The target is a general stress protein FMN-binding split barrel domain-containing protein from Candidatus Bipolaricaulota.

Target sequence: MEEEAERKLWEIVEESEIVLLITESEGYPRMRPMTVVAYEEDGSIWFATSKSSRKVEEVARNPRASACFLNLEGGSHAQVFGEVEIVDDPELKKELWDEEWGEYWEGPTDPDYALLALRGTRAEYYLLDDDELWVVEFGD

Starting minibinder: RSFYIAEGSRDRVQREDGFTDVFFNLVDEDGGRYIGVLLWEDRPAPDQDPWVITVVFDRDFRLVSWEPERLPR

Modelled complex:
Amino acid sequence: MEEEAERKLWEIVEESEIVLLITESEGYPRMRPMTVVAYEEDGSIWFATSKSSRKVEEVARNPRASACFLNLEGGSHAQVFGEVEIVDDPELKKELWDEEWGEYWEGPTDPDYALLALRGTRAEYYLLDDDELWVVEFGD
Amino acid sequence: RSFYIAEGSRDRVQREDGFTDVFFNLVDEDGGRYIGVLLWEDRPAPDQDPWVITVVFDRDFRLVSWEPERLPR
């Protein structure tokens, strides 16, 4: 039962066409599209972004955030809640680096290339034909 | 340590300067909501209509509803 709910969550994460990172700034949500680089079964969602971007300033000030996964074709959606960690580990930055990103950064050691890890604590999802809330908790 | 790599999505990284979001606060009997609209253009695809994404969050920033639409040409 719990393993089925987690599997369905990750299917939505992998299949969603629109991913939004939701940050909290001055009492309002802020949103922007993001590309998921990787995820872990512990609820961590990884993104690559520019260190100079507004979203990085926002999460540095307030790390509370969520990621919304909107599955246009299937009509389902998920939201993963947690806190964002800005990750500067050079080994992880090299491991997750994609050569296609040469338009944005000169390489995995570019000082403007940053990883964000949303450390998810709770995820919620809804399926198209079901208005029932499904919950996945991540934790110790 | 186990990563699941999102291989289908890794070839696209979006910068914030390609979209605009706006939120406003609507207070009602249930303590209010945030209504947001995002305009998102895929710059390298000039023959595609941009996305307009309307979202509603409650006061705990939980997604209540969402509506994506391609603007007609």

All structures here are computed, so every effect on binding is a prediction rather than a measurement.

The first mutant, S2H in the binder, leaves predicted binding about as it is. Ser2 only grazes the target's Glu40, and histidine finds no steady partner as the binder shifts. The starting sequence remains the working design.

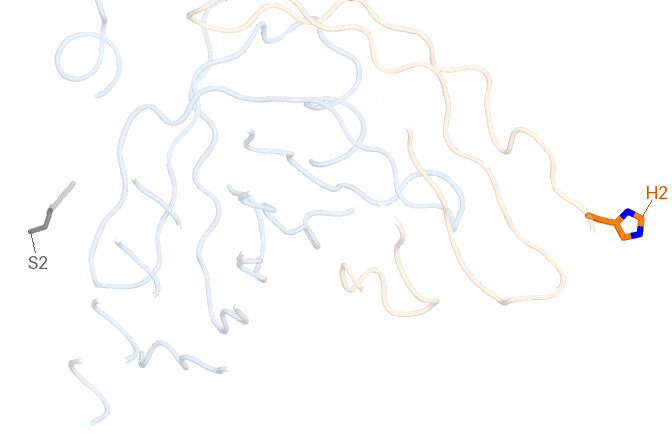
S2H, with the old binder overlaid on the new pose: old side chain gray, new one orange, and target residues, blue in other close-ups, too distant to draw. These views use one predicted model apiece and draw its polar contacts as dashes; the description keeps to bonds found in a majority of the models.

F3M has little effect on modeled binding. The binder's Phe3 rests against the target's Ala38, Glu40 and Trp46. Methionine gives up those contacts in a shifted pose, suggesting that they contribute little. Phe3 stays.

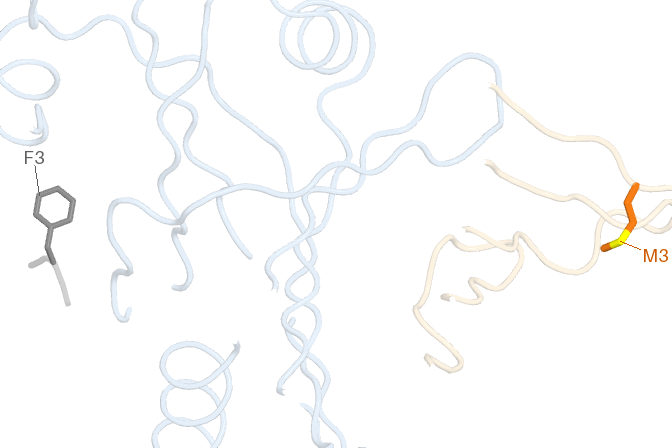
F3M, with the old binder overlaid on the new pose.

With F3L, the binder is expected to hold the target about as tightly. The pose moves, leucine loses Phe3's contacts, and the binder's Tyr4 and Phe61 reach the target's Tyr28. The replacement is not kept.

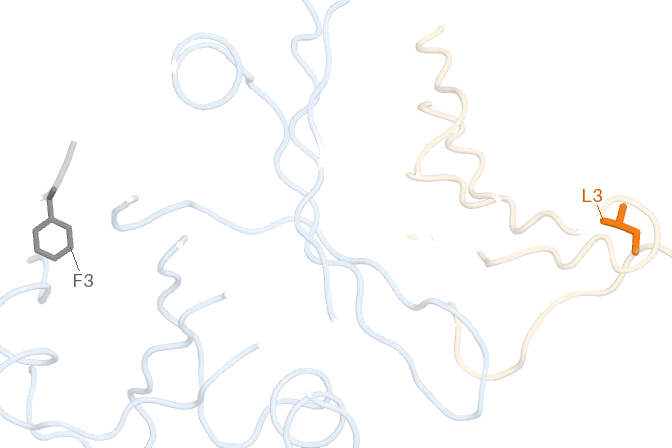
F3L, with the old binder superimposed on the new pose.

Given R10Y and D11E together, the binder is predicted to bind less strongly. In this loop, Tyr10 loses arginine's faint contact with the target's Thr35 and Trp101. Glu11, unlike the unengaged aspartate, forms salt bridges with the target's Arg30 and Arg54 as the pose shifts. These contacts don't explain the decline, and both replacements are dropped.

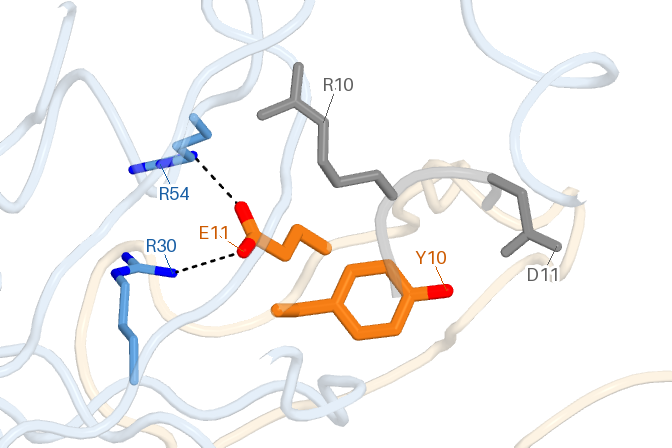
R10Y and D11E near target Arg30 and Arg54, with the old binder overlaid on the new pose.

Y4H in the binder leaves computed binding much the same. Tyr4 lies against the target's Tyr39, their backbones hydrogen-bonded, and histidine keeps neither interaction. This loop contact seems dispensable, but the working design is unchanged.

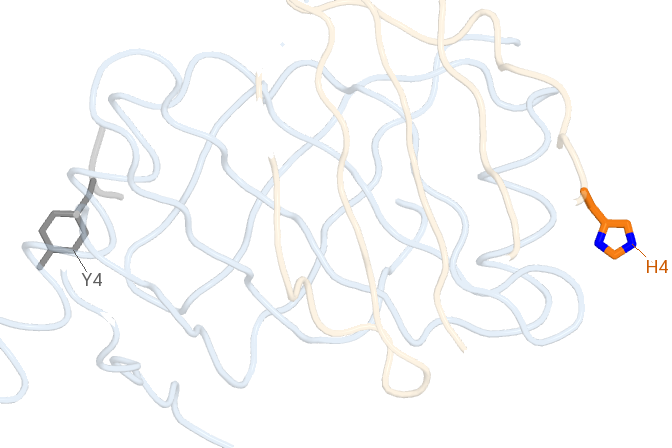
Y4H, with the old binder overlaid on the new pose.

Pairing E16W with V55I makes little difference to predicted binding. On the binder's first strand, Trp16 trades glutamate's salt bridge to the target's Lys55 for nonpolar contact with its Pro33. Ile55, like valine, touches the target's Met31. Gains and losses may cancel, and neither replacement is kept.

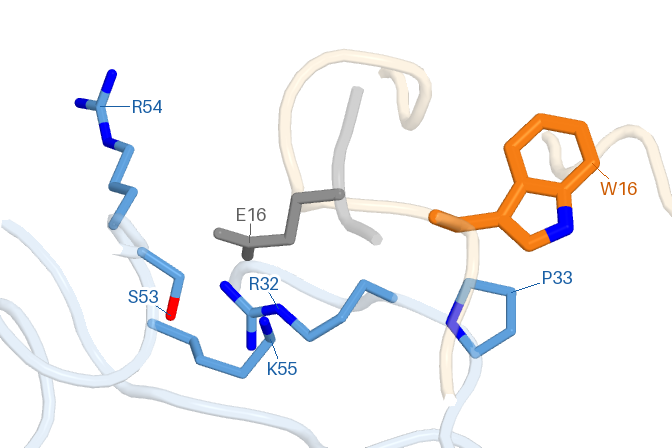
E16W beside target Arg32, Pro33, Ser53, Arg54 and Lys55.

F23S with W40Y is expected to leave binding about as tight. On the second strand, serine loses Phe23's contact with the target's Met31. On the third, Tyr40 still supplies a ring against the target's Ile18, while exchanging Pro33 for Leu72. New contacts from the binder's Arg1, Ser9 and Val13 may compensate. The pair is set aside.

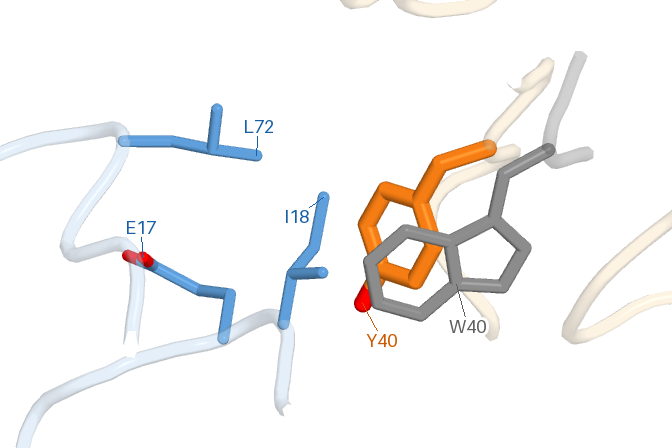
W40Y near target Glu17, Ile18 and Leu72, with the old binder overlaid on the new pose.

If the binder carries Y34S, it is predicted to bind less strongly. Tyr34, on the third strand, leans on the target's Tyr28 and Pro29, whereas little serine holds nothing. The binder shifts, separating its Trp40 from target Ile18 and its Phe57 from target Cys68, though other contacts form. The ring may help seat this design, and it stays.

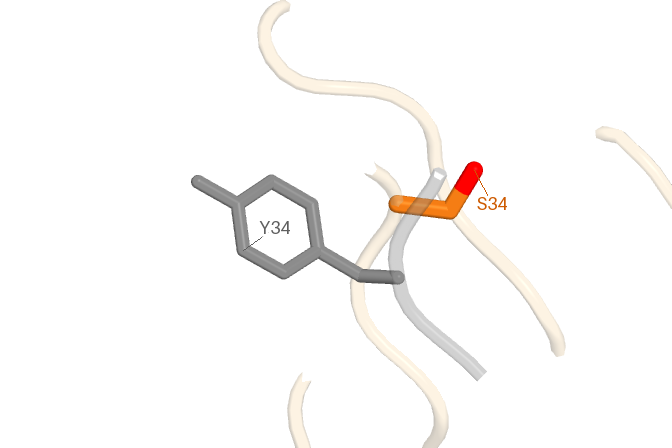
Y34S, with the old binder superimposed on the new pose.

F3W in the binder leaves modeled binding essentially unchanged and is not adopted. The pose shifts, and tryptophan loses phenylalanine's contacts, just as methionine and leucine do. Little seems to depend on this side chain.

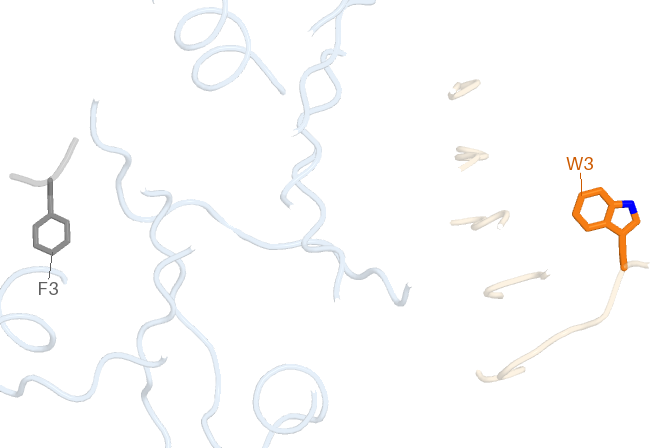
F3W, with the old binder overlaid on the new pose.

What W40L and I53Q do to predicted binding is weaken it greatly. The binder's Trp40 and Ile53 both cover the target's Ile18. The mutant docks differently, with Leu40 unengaged and Gln53 against the target's Met31. Removing a broad ring while bringing a polar amide to a greasy surface is plausibly costly, though the effects cannot be separated. Both are discarded.

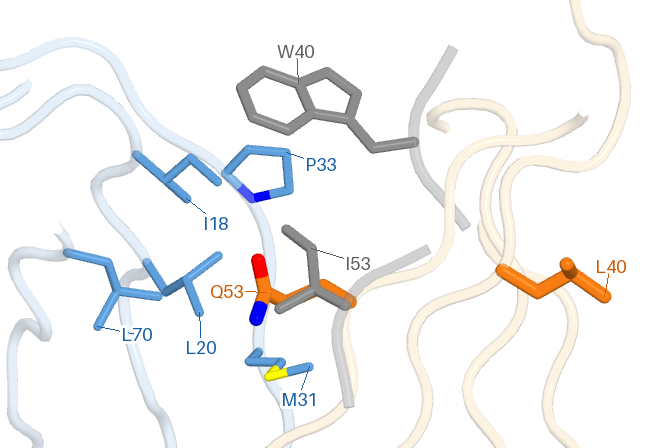
W40L and I53Q with target Ile18, Leu20, Met31, Pro33 and Leu70.

I53L is expected to leave the binder gripping more tightly. This fourth-strand side chain moves from the target's Ile18 to its Leu20 and Leu70. Leucine is similarly hydrophobic but branches farther from the backbone, which may fit this patch better. The adjusted pose also gives the binder's Asp21 a salt bridge to the target's Arg30. This mutant becomes the working design.

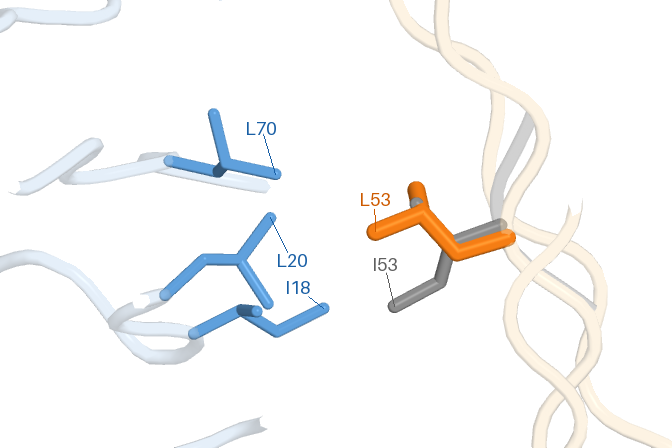
I53L with target Ile18, Leu20 and Leu70.

With R12V added, the binder is predicted to bind less strongly. Neither side chain at this first-strand position steadily touches the target, so the effect may be indirect: the pose shifts, and the binder's Asp21 and Phe23 lose hold of the target's Met31. Arg12 stays.

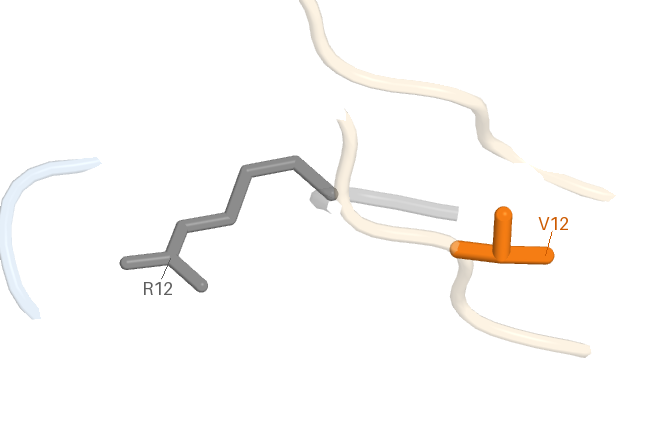
R12V, with the old binder overlaid on the new pose.

L38F and L63F in the binder sharply weaken predicted binding. Beforehand, Leu38 on the third strand meets the target's Met31 and Pro33, while loop residue Leu63 nestles against its Cys68 and His77 and makes a backbone hydrogen bond to its Gln79. The mutant cannot be placed reliably, so crowding by either larger ring is only a guess. Both leucines remain.

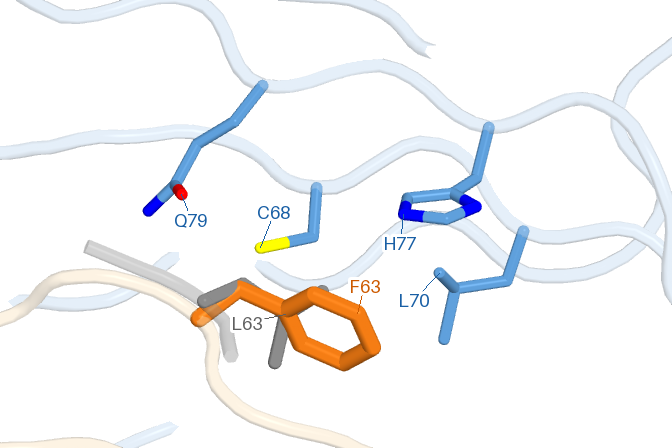
L63F with target Cys68, Leu70, His77 and Gln79.

The effect of D21N on modeled binding is to strengthen it. On the second strand, asparagine gives up aspartate's salt bridge and backbone hydrogen bond to the target's Arg30, but still touches its Met31 and hydrogen-bonds to that residue's backbone. As the pose shifts, some contacts lapse and the binder's Gln14 and Glu16 engage Arg30 instead. A neutral amide may free that arginine for better-placed partners. D21N joins the working design.

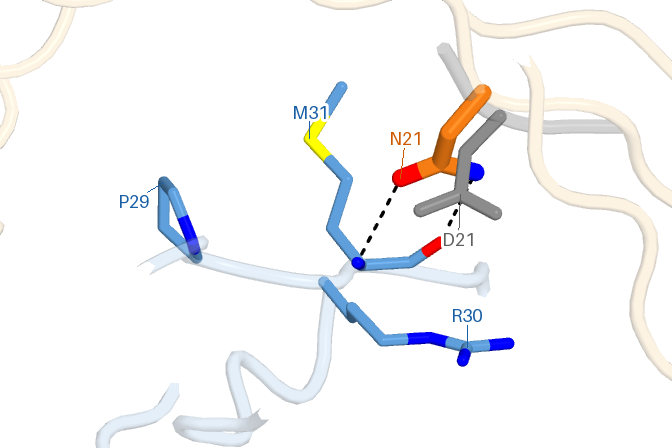
D21N with target Pro29, Arg30 and Met31.

W66R is expected to loosen the binder's hold. Trp66, on the fifth strand, spreads across the target's Leu70, Asn71, Leu72, Gly75 and His77, and hydrogen-bonds to the histidine. Arginine merely rests against His77, probably because a flexible, charged chain is a poor substitute for a broad ring. Trp66 stays.

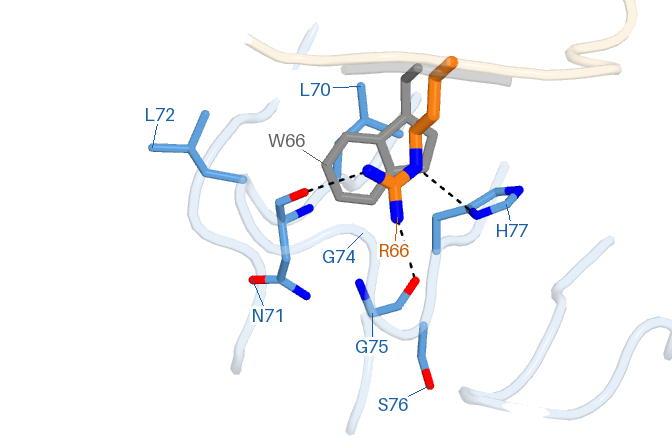
W66R with target residues including Leu70, Asn71, Leu72, Gly75 and His77.

If the binder takes N25D and P68F, it is predicted to bind more strongly. Position 25 has no steady target contact before or after. On the fifth strand, Phe68 keeps proline's contact with the target's Leu72 and also reaches its Ile18. Wider hydrophobic coverage is a plausible reason, but neither replacement is tested alone. Both enter the working design.

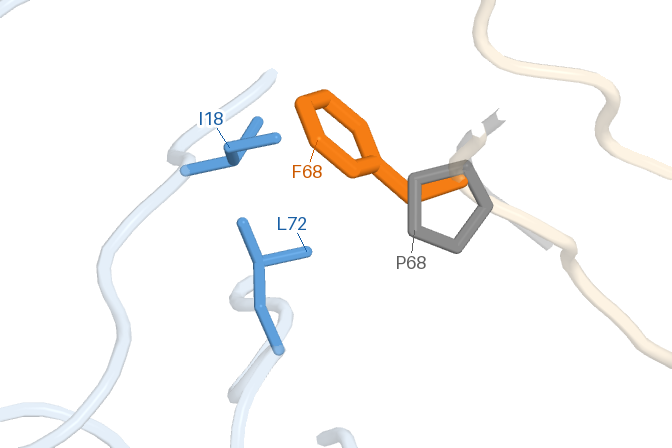
P68F with target Ile18 and Leu72.

I35L in the binder leaves predicted binding about level. On the third strand, leucine keeps isoleucine's contact with the target's Pro29 and adds its Tyr28. The extra contact brings no clear benefit, so Ile35 stays.

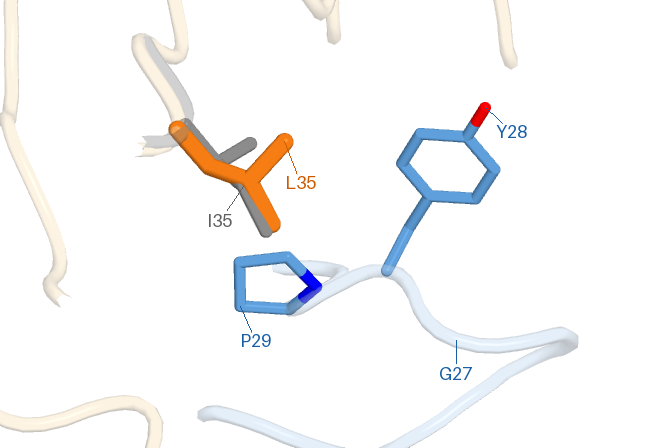
I35L with target Gly27, Tyr28 and Pro29.

The best design overall carries D21N, N25D, I53L and P68F. Its interface is modeled with confidence, and its predicted binding is far better than the starting binder's.

Final sequence: RSFYIAEGSRDRVQREDGFTNVFFDLVDEDGGRYIGVLLWEDRPAPDQDPWVLTVVFDRDFRLVSWEFERLPR

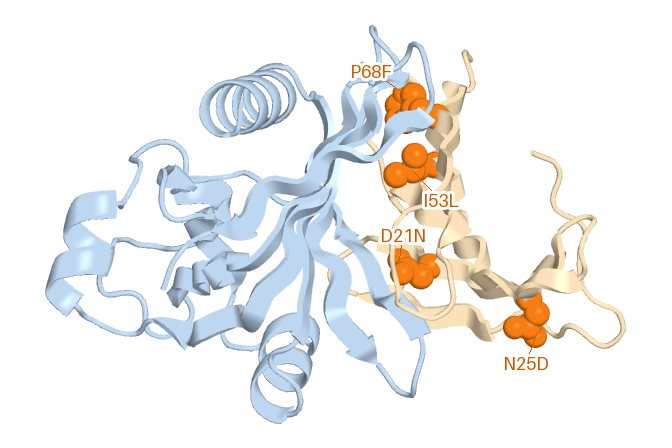
The final complex, with the target pale blue, the binder pale orange and side chains that differ from the start as orange spheres.

For this target, the predictions favor a binder that lays well-fitted hydrophobic side chains across its strands. That means leucine at binder position 53 against target Leu20 and Leu70, tryptophan at 66 over target Leu70, Leu72 and His77, and probably phenylalanine at 68 against target Ile18 and Leu72. The binder's Val55, Phe57, Phe61 and Leu63 extend this nonpolar surface over target Ile22, Pro29, Met31 and Cys68.

Among polar contacts, the predictions prefer a neutral amide at binder position 21, hydrogen-bonded to the backbone of target Met31. In the final model, the binder's acidic Glu16 pairs with target Arg30, Arg32 and Lys55. Binder positions 2 to 4 seem to matter little.

The predictions argue against arginine at binder position 66, and against serine at 34 or valine at 12, which may act by shifting the pose. They also disfavor R10Y with D11E and, much more strongly, W40L with I53Q or L38F with L63F, all tested only as pairs. Across the hydrophobic face, a matching shape appears to count for more than bulk alone.